# Side-chain swaps in a minibinder modelled against RecX

Target, regulatory protein RecX from Oceanospirillaceae: MYESEQEAKNAAIGLLARREHSRKELMTKLQPRCQGFALEPVLDLLEDAGYLSDLRFSQSFIRMRVSQGHGEIRIRFDLRQKGISSEMINTSLEEAEIDWFEQALELYCRKYRTAITPQDFKERSKRMRFMAQRGFSMEQINYSIEQSANNDH

Starting binder, 63 residues: MEEEFDLEELAKRLFGEDDDDDYDDEDDRESNEEFAVYIMEQFLAYLEENFGLTPEEVFELLQ

Folding the sequences together gives this model.
Amino acid sequence: MYESEQEAKNAAIGLLARREHSRKELMTKLQPRCQGFALEPVLDLLEDAGYLSDLRFSQSFIRMRVSQGHGEIRIRFDLRQKGISSEMINTSLEEAEIDWFEQALELYCRKYRTAITPQDFKERSKRMRFMAQRGFSMEQINYSIEQSANNDH
Amino acid sequence: MEEEFDLEELAKRLFGEDDDDDYDDEDDRESNEEFAVYIMEQFLAYLEENFGLTPEEVFELLQ
């Protein structure tokens, strides 16, 4: 329980020292513990001082999720859930200069060692389900399946 | 016809058997379920347009 702005500020700084957070993430984690004061001015102060940044959070989040094999659809969805504006999502993803087709192919080839035939609809659909859950578009998934098959001659 | 389908329940069944490699904490697990609901319509539309599969056929195919 935080009985003052200073206690909430110290807690927020502690969280931010471990990793970047979005403003919404901090609000969600800290608001339930605040007693008798508004949390928003505390977060405003931290933003003004440069400790809290949705932009740095977005950049860090994108790098982490790409390294984990997540696709663009999933990353955009997750950033929206973290309270990042559509404009900032677009800007951050453009700056990262990610080739989503290459990322999809890399994940696909790492997960699946054998090519599939066009007649094996069950296996193809299972692979597409996995790739869709990772957040890749159907175009990227089809590209990955086709490129993997071409490389297995 | 829509009364016979609970799209949210179907999405959870189709995508609820995810691989174990991606769960790092509770936030990731809840996000996976929400994301599955989010993408389910695109996934089913694609399979219907390209393979002629109904949602019921997709569920049976991927069990």
């Amino acid at each position: 329980m935080y009985e003052s702005e200073q206690e909430a500020k110290n807690a927020a700084i502690g969280l931010l020292a471990r990793r970047e957070h979005s403003r919404k993430e901090l609000m969600t984690k800290l608001q339930p513990r605040c007693q008798g004061f508004a949390l928003e001015p505390v977060l405003d102060l931290l933003e003004d001082a440069g400790y809290l940044s949705d932009l740095r959070f977005s950049q860090s989040f994108i790098r982490m999720r790409v390294s984990q094999g997540h696709g663009e659809i999933r990353i955009r969805f997750d950033l929206r859930q973290k309270g990042i504006s559509s404009e900032m999502i677009n800007t951050s993803l453009e700056e990262a200069e990610i080739d989503w087709f290459e990322q999809a192919l890399e994940l696909y080839c790492r997960k699946y060692r054998t090519a599939i035939t066009p007649q094996d609809f069950k296996e193809r659909s299972k692979r597409m389900r996995f790739m869709a859950q990772r957040g890749f578009s159907m175009e990227q998934i089809n590209y990955s399946i086709e490129q993997s098959a071409n490389n297995d001659h | 016809m829509e009364e016979e389908f609970d799209l949210e329940e179907l999405a959870k069944r189709l995508f609820g058997e995810d691989d174990d490699d991606d769960y790092d904490d509770e936030d990731d697990r809840e996000s996976n379920e929400e994301f599955a609901v989010y993408i389910m319509e695109q996934f089913l539309a694609y399979l219907e347009e390209n393979f002629g599969l109904t949602p019921e056929e997709v569920f049976e195919l991927l069990q």

The site was mostly helical and rich in basic side chains, interspersed with nonpolar patches. Binder helix 2 ran across it: F35 lay against target I73, R74, F77, Q133 and G135, while binder F43 and Y46 met target M128 and M138. Binder helices 1 and 3 both reached target R129, and an acidic loop joined helices 1 and 2.

All structures and outcomes here were computed, and no affinity was measured. Each step was made on and compared with the parent, the best design up to that point.

Step 1. S31Y/N32D/F35I, in helix 2, was predicted to be harmful. In the parent, S31 and N32 formed hydrogen bonds to target D78 and R74, respectively, and F35 covered the patch around target F77. The variant could not be placed reliably, so its contacts were unknown, and no single swap could be blamed.

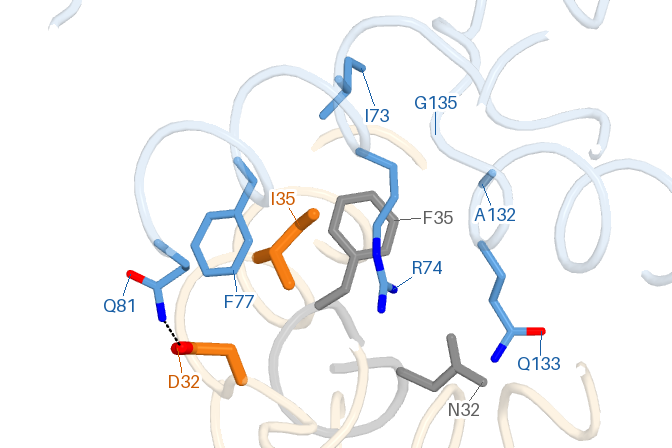
F35I and N32D near target I73, R74, F77 and Q133, with old side chains gray, new ones orange and target residues blue. Throughout, dashed lines are the polar contacts of just the one model drawn; the text counts only contacts that most of the models share.

Step 2. With F43K, in helix 2, the modelled interface deteriorated. The phenylalanine had rested against target M128, R129 and M138, and the lysine variant had no dependable pose. A positive charge probably suited neither the two methionines nor the arginine.

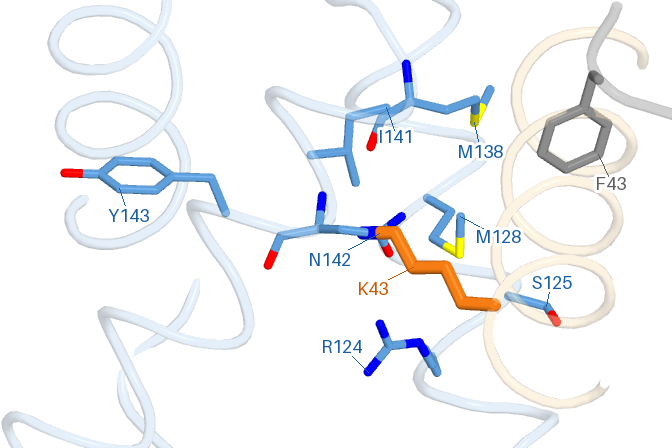
F43K, overlaid on the parent's pose, near target S125, M128, M138 and N142.

Step 3. Y38I/I39T/F51Y was predicted to be very harmful. These helix 2 residues had contacted target F77, A132 and F121, respectively. Removing a ring and adding hydroxyls beside nonpolar partners may have weakened the packing, but the variant's placement was too uncertain to show this.

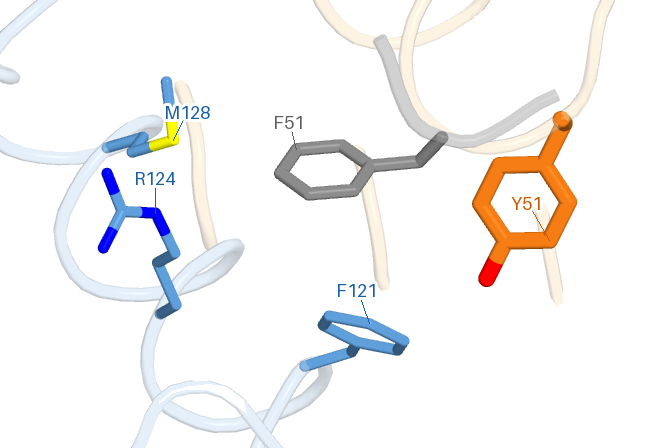
F51Y, overlaid on the parent's pose, with target F121, R124 and M128.

Step 4. F15Q/S31Q/Y38I made the modelled interface deteriorate. In helix 1, Q15 lost the packing that F15 had made with target R129 and Q133. Binder position 31 traded its hydrogen bond to target D78 for contact with target Q81, while I38 still met target F77. The binder also shifted, and its L62 lost a backbone hydrogen bond to target R129, so several losses may have contributed.

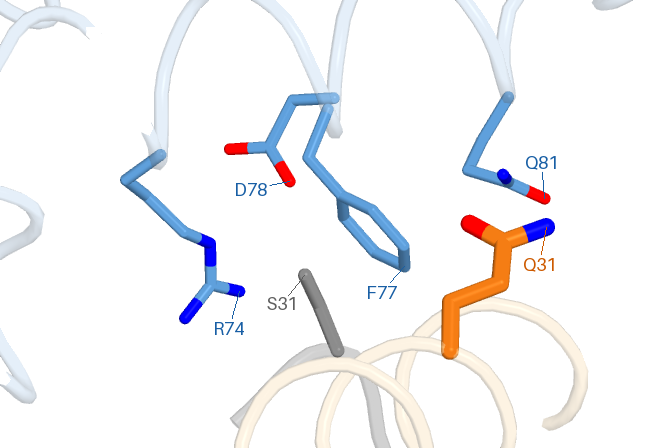
S31Q with target R74, F77, D78 and Q81.

Step 5. D22E, in the acidic loop, was predicted to be harmless but brought no gain and was not kept. D22 had only grazed target R134, and E22 made no lasting contact. Binder D21 picked up a salt bridge to that arginine, without evident benefit.

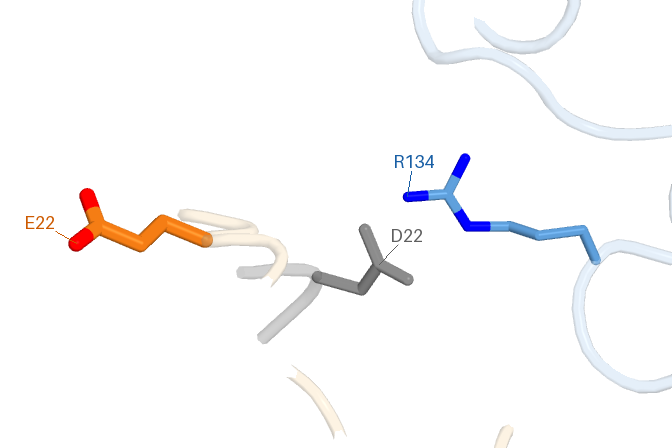
D22E beside target R134.

Step 6. E4D left the modelled interface essentially unchanged, and the parent was retained. Neither acid, in the loop near the binder's N terminus, engaged the target consistently.

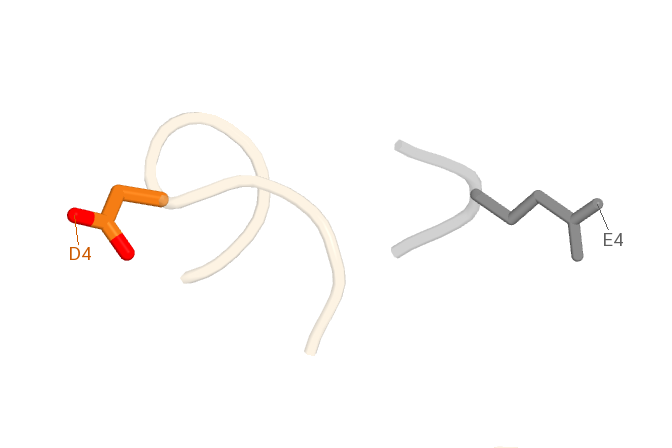
E4D, with the parent overlaid on the new pose and no target residue near enough to draw.

Step 7. D22V was predicted to be harmless, and it too was set aside. Valine had no regular partner, and binder D21 again paired with target R134. Since both glutamate and valine were tolerated, the charge at position 22 appeared dispensable.

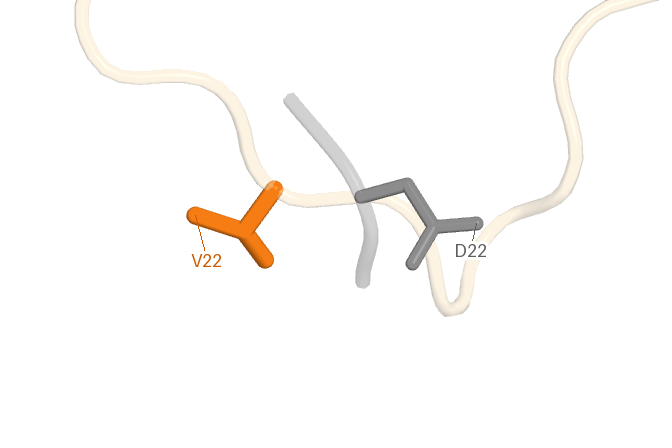
D22V, with the parent overlaid on the new pose and no target residue within drawing range.

Step 8. After S31P/E34D/F35L, the modelled interface deteriorated. D34 stayed against target F77, but P31 lost the hydrogen bond to target D78, and L35 retained only target R74 and F77 from the ring's partners. The pose shifted, breaking the bond from binder N32 to target R74 and bringing binder D27 near the like-charged target E25. Proline may have strained helix 2, although its effect could not be separated from the others.

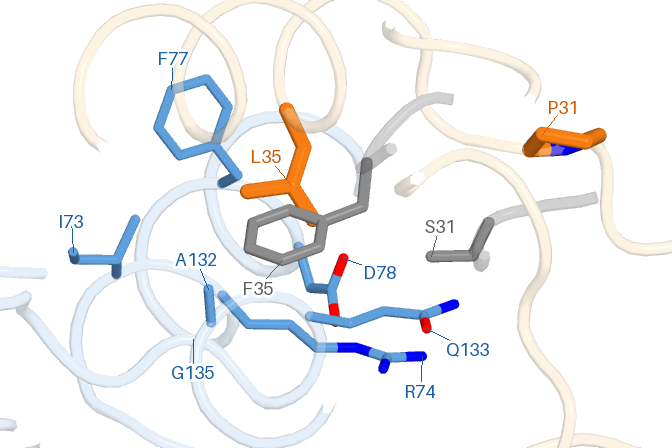
F35L and S31P with target I73, R74, F77, D78 and Q133.

Step 9. D19I/D22E/L62E was predicted to be harmful. In helix 3, E62 formed a salt bridge with target R129, but gave up the leucine's backbone hydrogen bond to it and its packing along target S125, K126 and R129. Binder position 19 also left target F130, and binder L61 left target K122. The new ion pair apparently did not repay these losses.

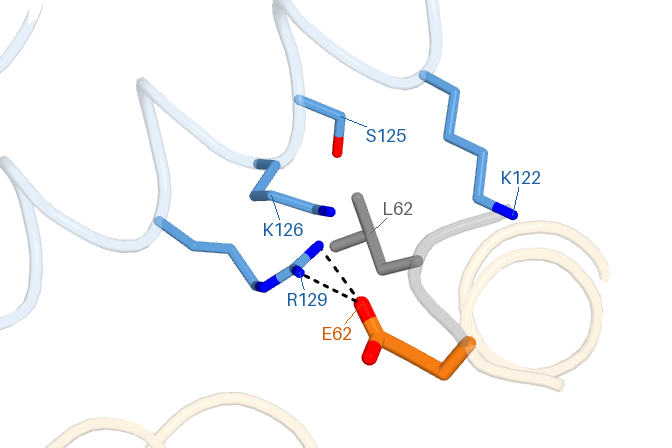
L62E with target K122, S125, K126 and R129.

Step 10. F35L alone caused the modelled interface to deteriorate, and no trustworthy pose emerged. Leucine is also hydrophobic, so the size and flat face of phenylalanine probably mattered for spanning the surface from target F77 to Q133.

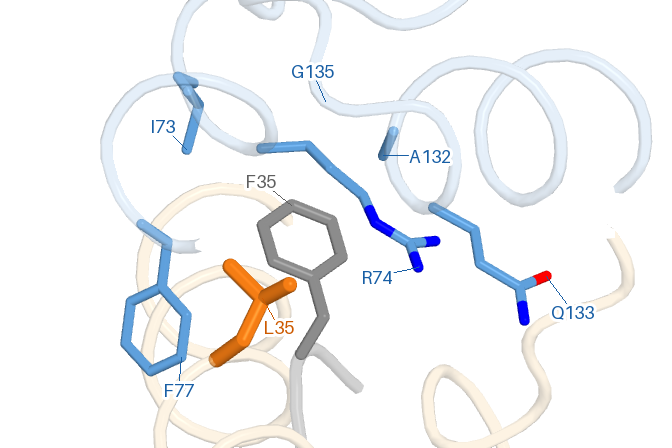
F35L among target I73, R74, F77, Q133 and G135.

Step 11. L62M was predicted to be harmful, leaving the starting design as the parent. Methionine kept contact with target S125 but lost target K126 and R129, including the backbone hydrogen bond. Branched leucine may have fitted the aliphatic stems of those basic residues better than a flexible, unbranched chain.

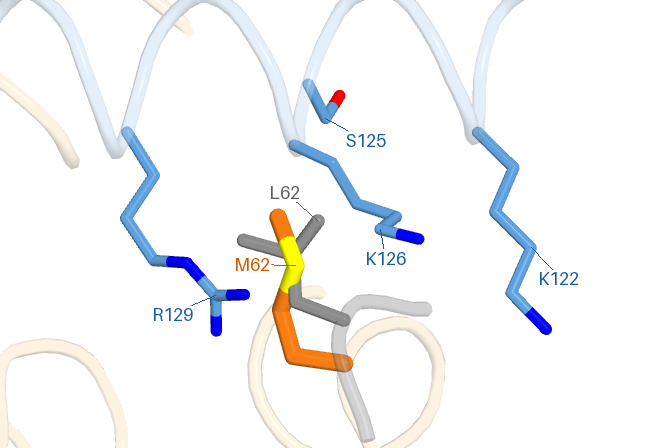
L62M with target K122, S125, K126 and R129.

Step 12. With E17P/D21E/D24E, the modelled interface improved, and this variant became the parent. None of these loop positions held a stable target contact before or after, so the contacts did not explain the gain. Proline restricts the backbone and glutamate reaches farther than aspartate, either of which might have altered the loop's behaviour.

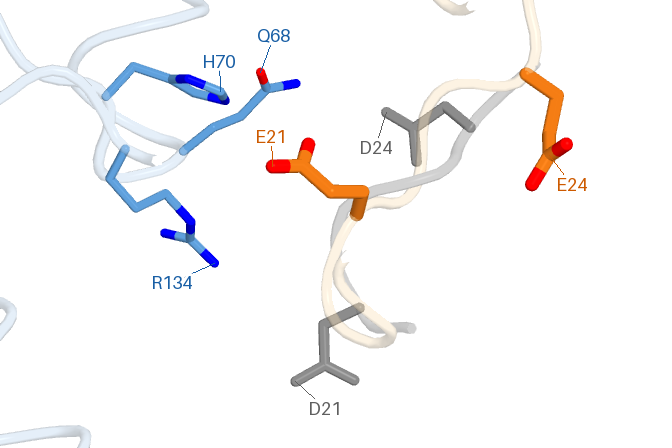
D21E and D24E with target Q68, H70 and R134.

Step 13. L47M, in helix 2, was predicted to be very helpful and was carried forward. Leucine had only brushed target S125, whereas methionine settled against target F121, plausibly because its longer, sulfur-containing chain could reach the ring. Elsewhere, binder E21 gained hydrogen bonds to target H70 and Q133 and leaned on target R134. Binder F15 lost its contacts with target Q133, and binder F35 parted from target G135. Some of the benefit may therefore have been indirect.

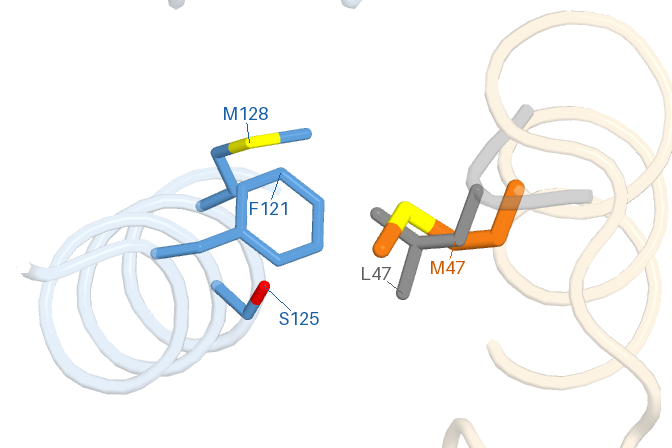
L47M with target F121, S125 and M128.

Step 14. F35L, repeated on the new parent, was again predicted to be harmful. Leucine held target R74 and F77 but no longer reached target I73 or Q133. Binder Y38 moved from target F77 to I73, and binder E21 lost its bond to target H70. Added packing by binder I39 and F43 did not appear to make up for the missing ring.

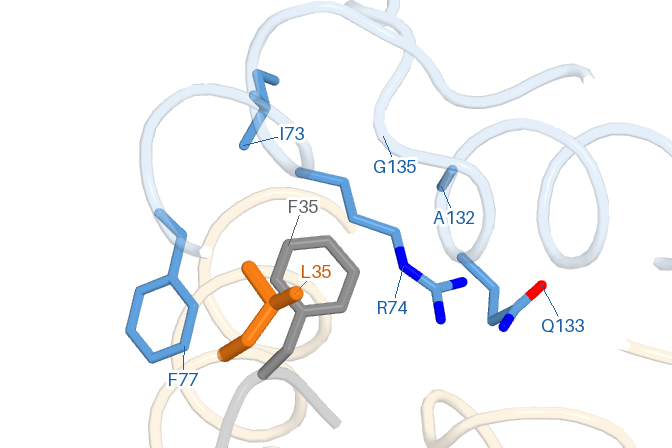
F35L with target I73, R74, F77, A132 and Q133.

Step 15. With E21D/F43P/E60D, the modelled interface deteriorated sharply. E21 had made salt bridges to target R74 and R134 as well as its hydrogen bonds, F43 had lain against target M128 and R129, and E60 had skimmed target K122. The variant adopted a different pose in which none of the new residues kept a partner. Proline within helix 2 was a plausible cause, but the shorter acid at position 21 may also have mattered.

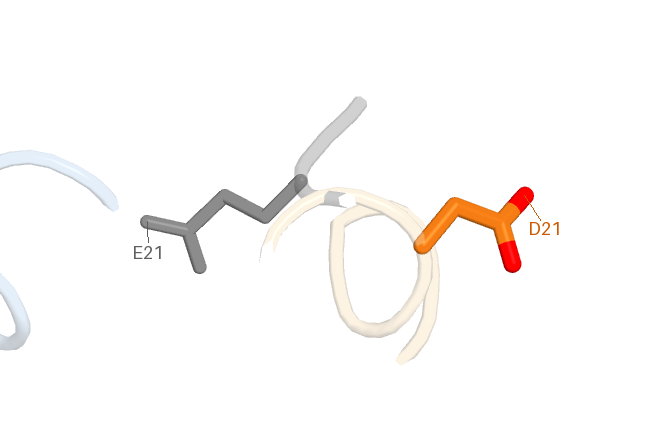
E21D, with the parent overlaid on the new pose and no target residue close enough to show.

Step 16. F15W/Y23Q/N32K was predicted to be harmful. W15 remained against target R129 and added a backbone hydrogen bond to target Q133. However, Q23 in the loop lost the tyrosine's contact with target H70 and its hydrogen bond to target R74, and K32 scarcely reached that arginine, to which N32 had bonded. Removing these partners while placing a positive charge nearby probably outweighed the gain.

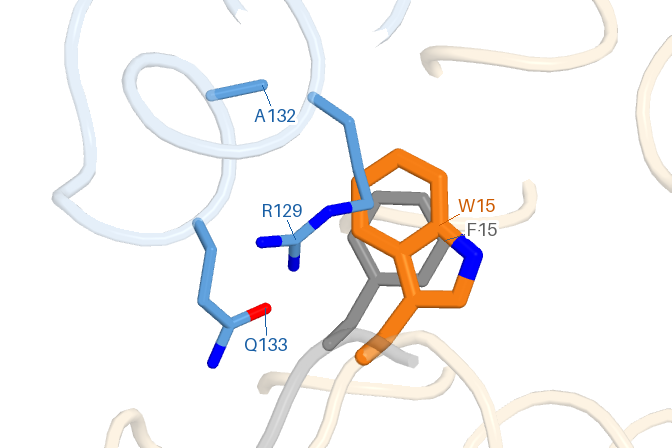
F15W with target R129, A132 and Q133.

The best design came from step 13 and carried E17P/D21E/D24E/L47M. Its interface was modelled with confidence and was greatly improved over the start.

Final binder: MEEEFDLEELAKRLFGPDDDEDYEDEDDRESNEEFAVYIMEQFLAYMEENFGLTPEEVFELLQ

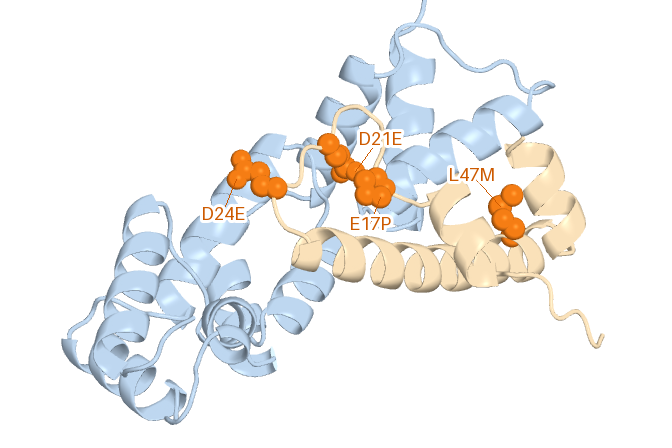
The final complex, with the target pale blue, the binder pale orange and the side chains that differ from the start as orange spheres.

For this target, the predictions favored a nonpolar face on binder helix 2. Single swaps supported phenylalanine over leucine at 35, against target I73, R74, F77 and Q133; phenylalanine over lysine at 43, against target M128 and R129; and methionine over leucine at 47, against target F121. In helix 3, leucine was preferred to methionine at 62, along target S125, K126 and R129. Binder Y38, I39, Y46, F51 and L61 extended the packing, although none was tested alone.

Around this core, the favored model met the target's basic residues with acids and hydrogen-bonding groups: binder D18, D20 and E21 at target R134, and binder E21, Y23 and N32 at target R74. Binder positions 4 and 22 tolerated the swaps tried. The predictions argued against shrinking or charging the aromatic anchors and, less directly because those swaps came in groups, against putting proline in helix 2 or removing the partners of target R74.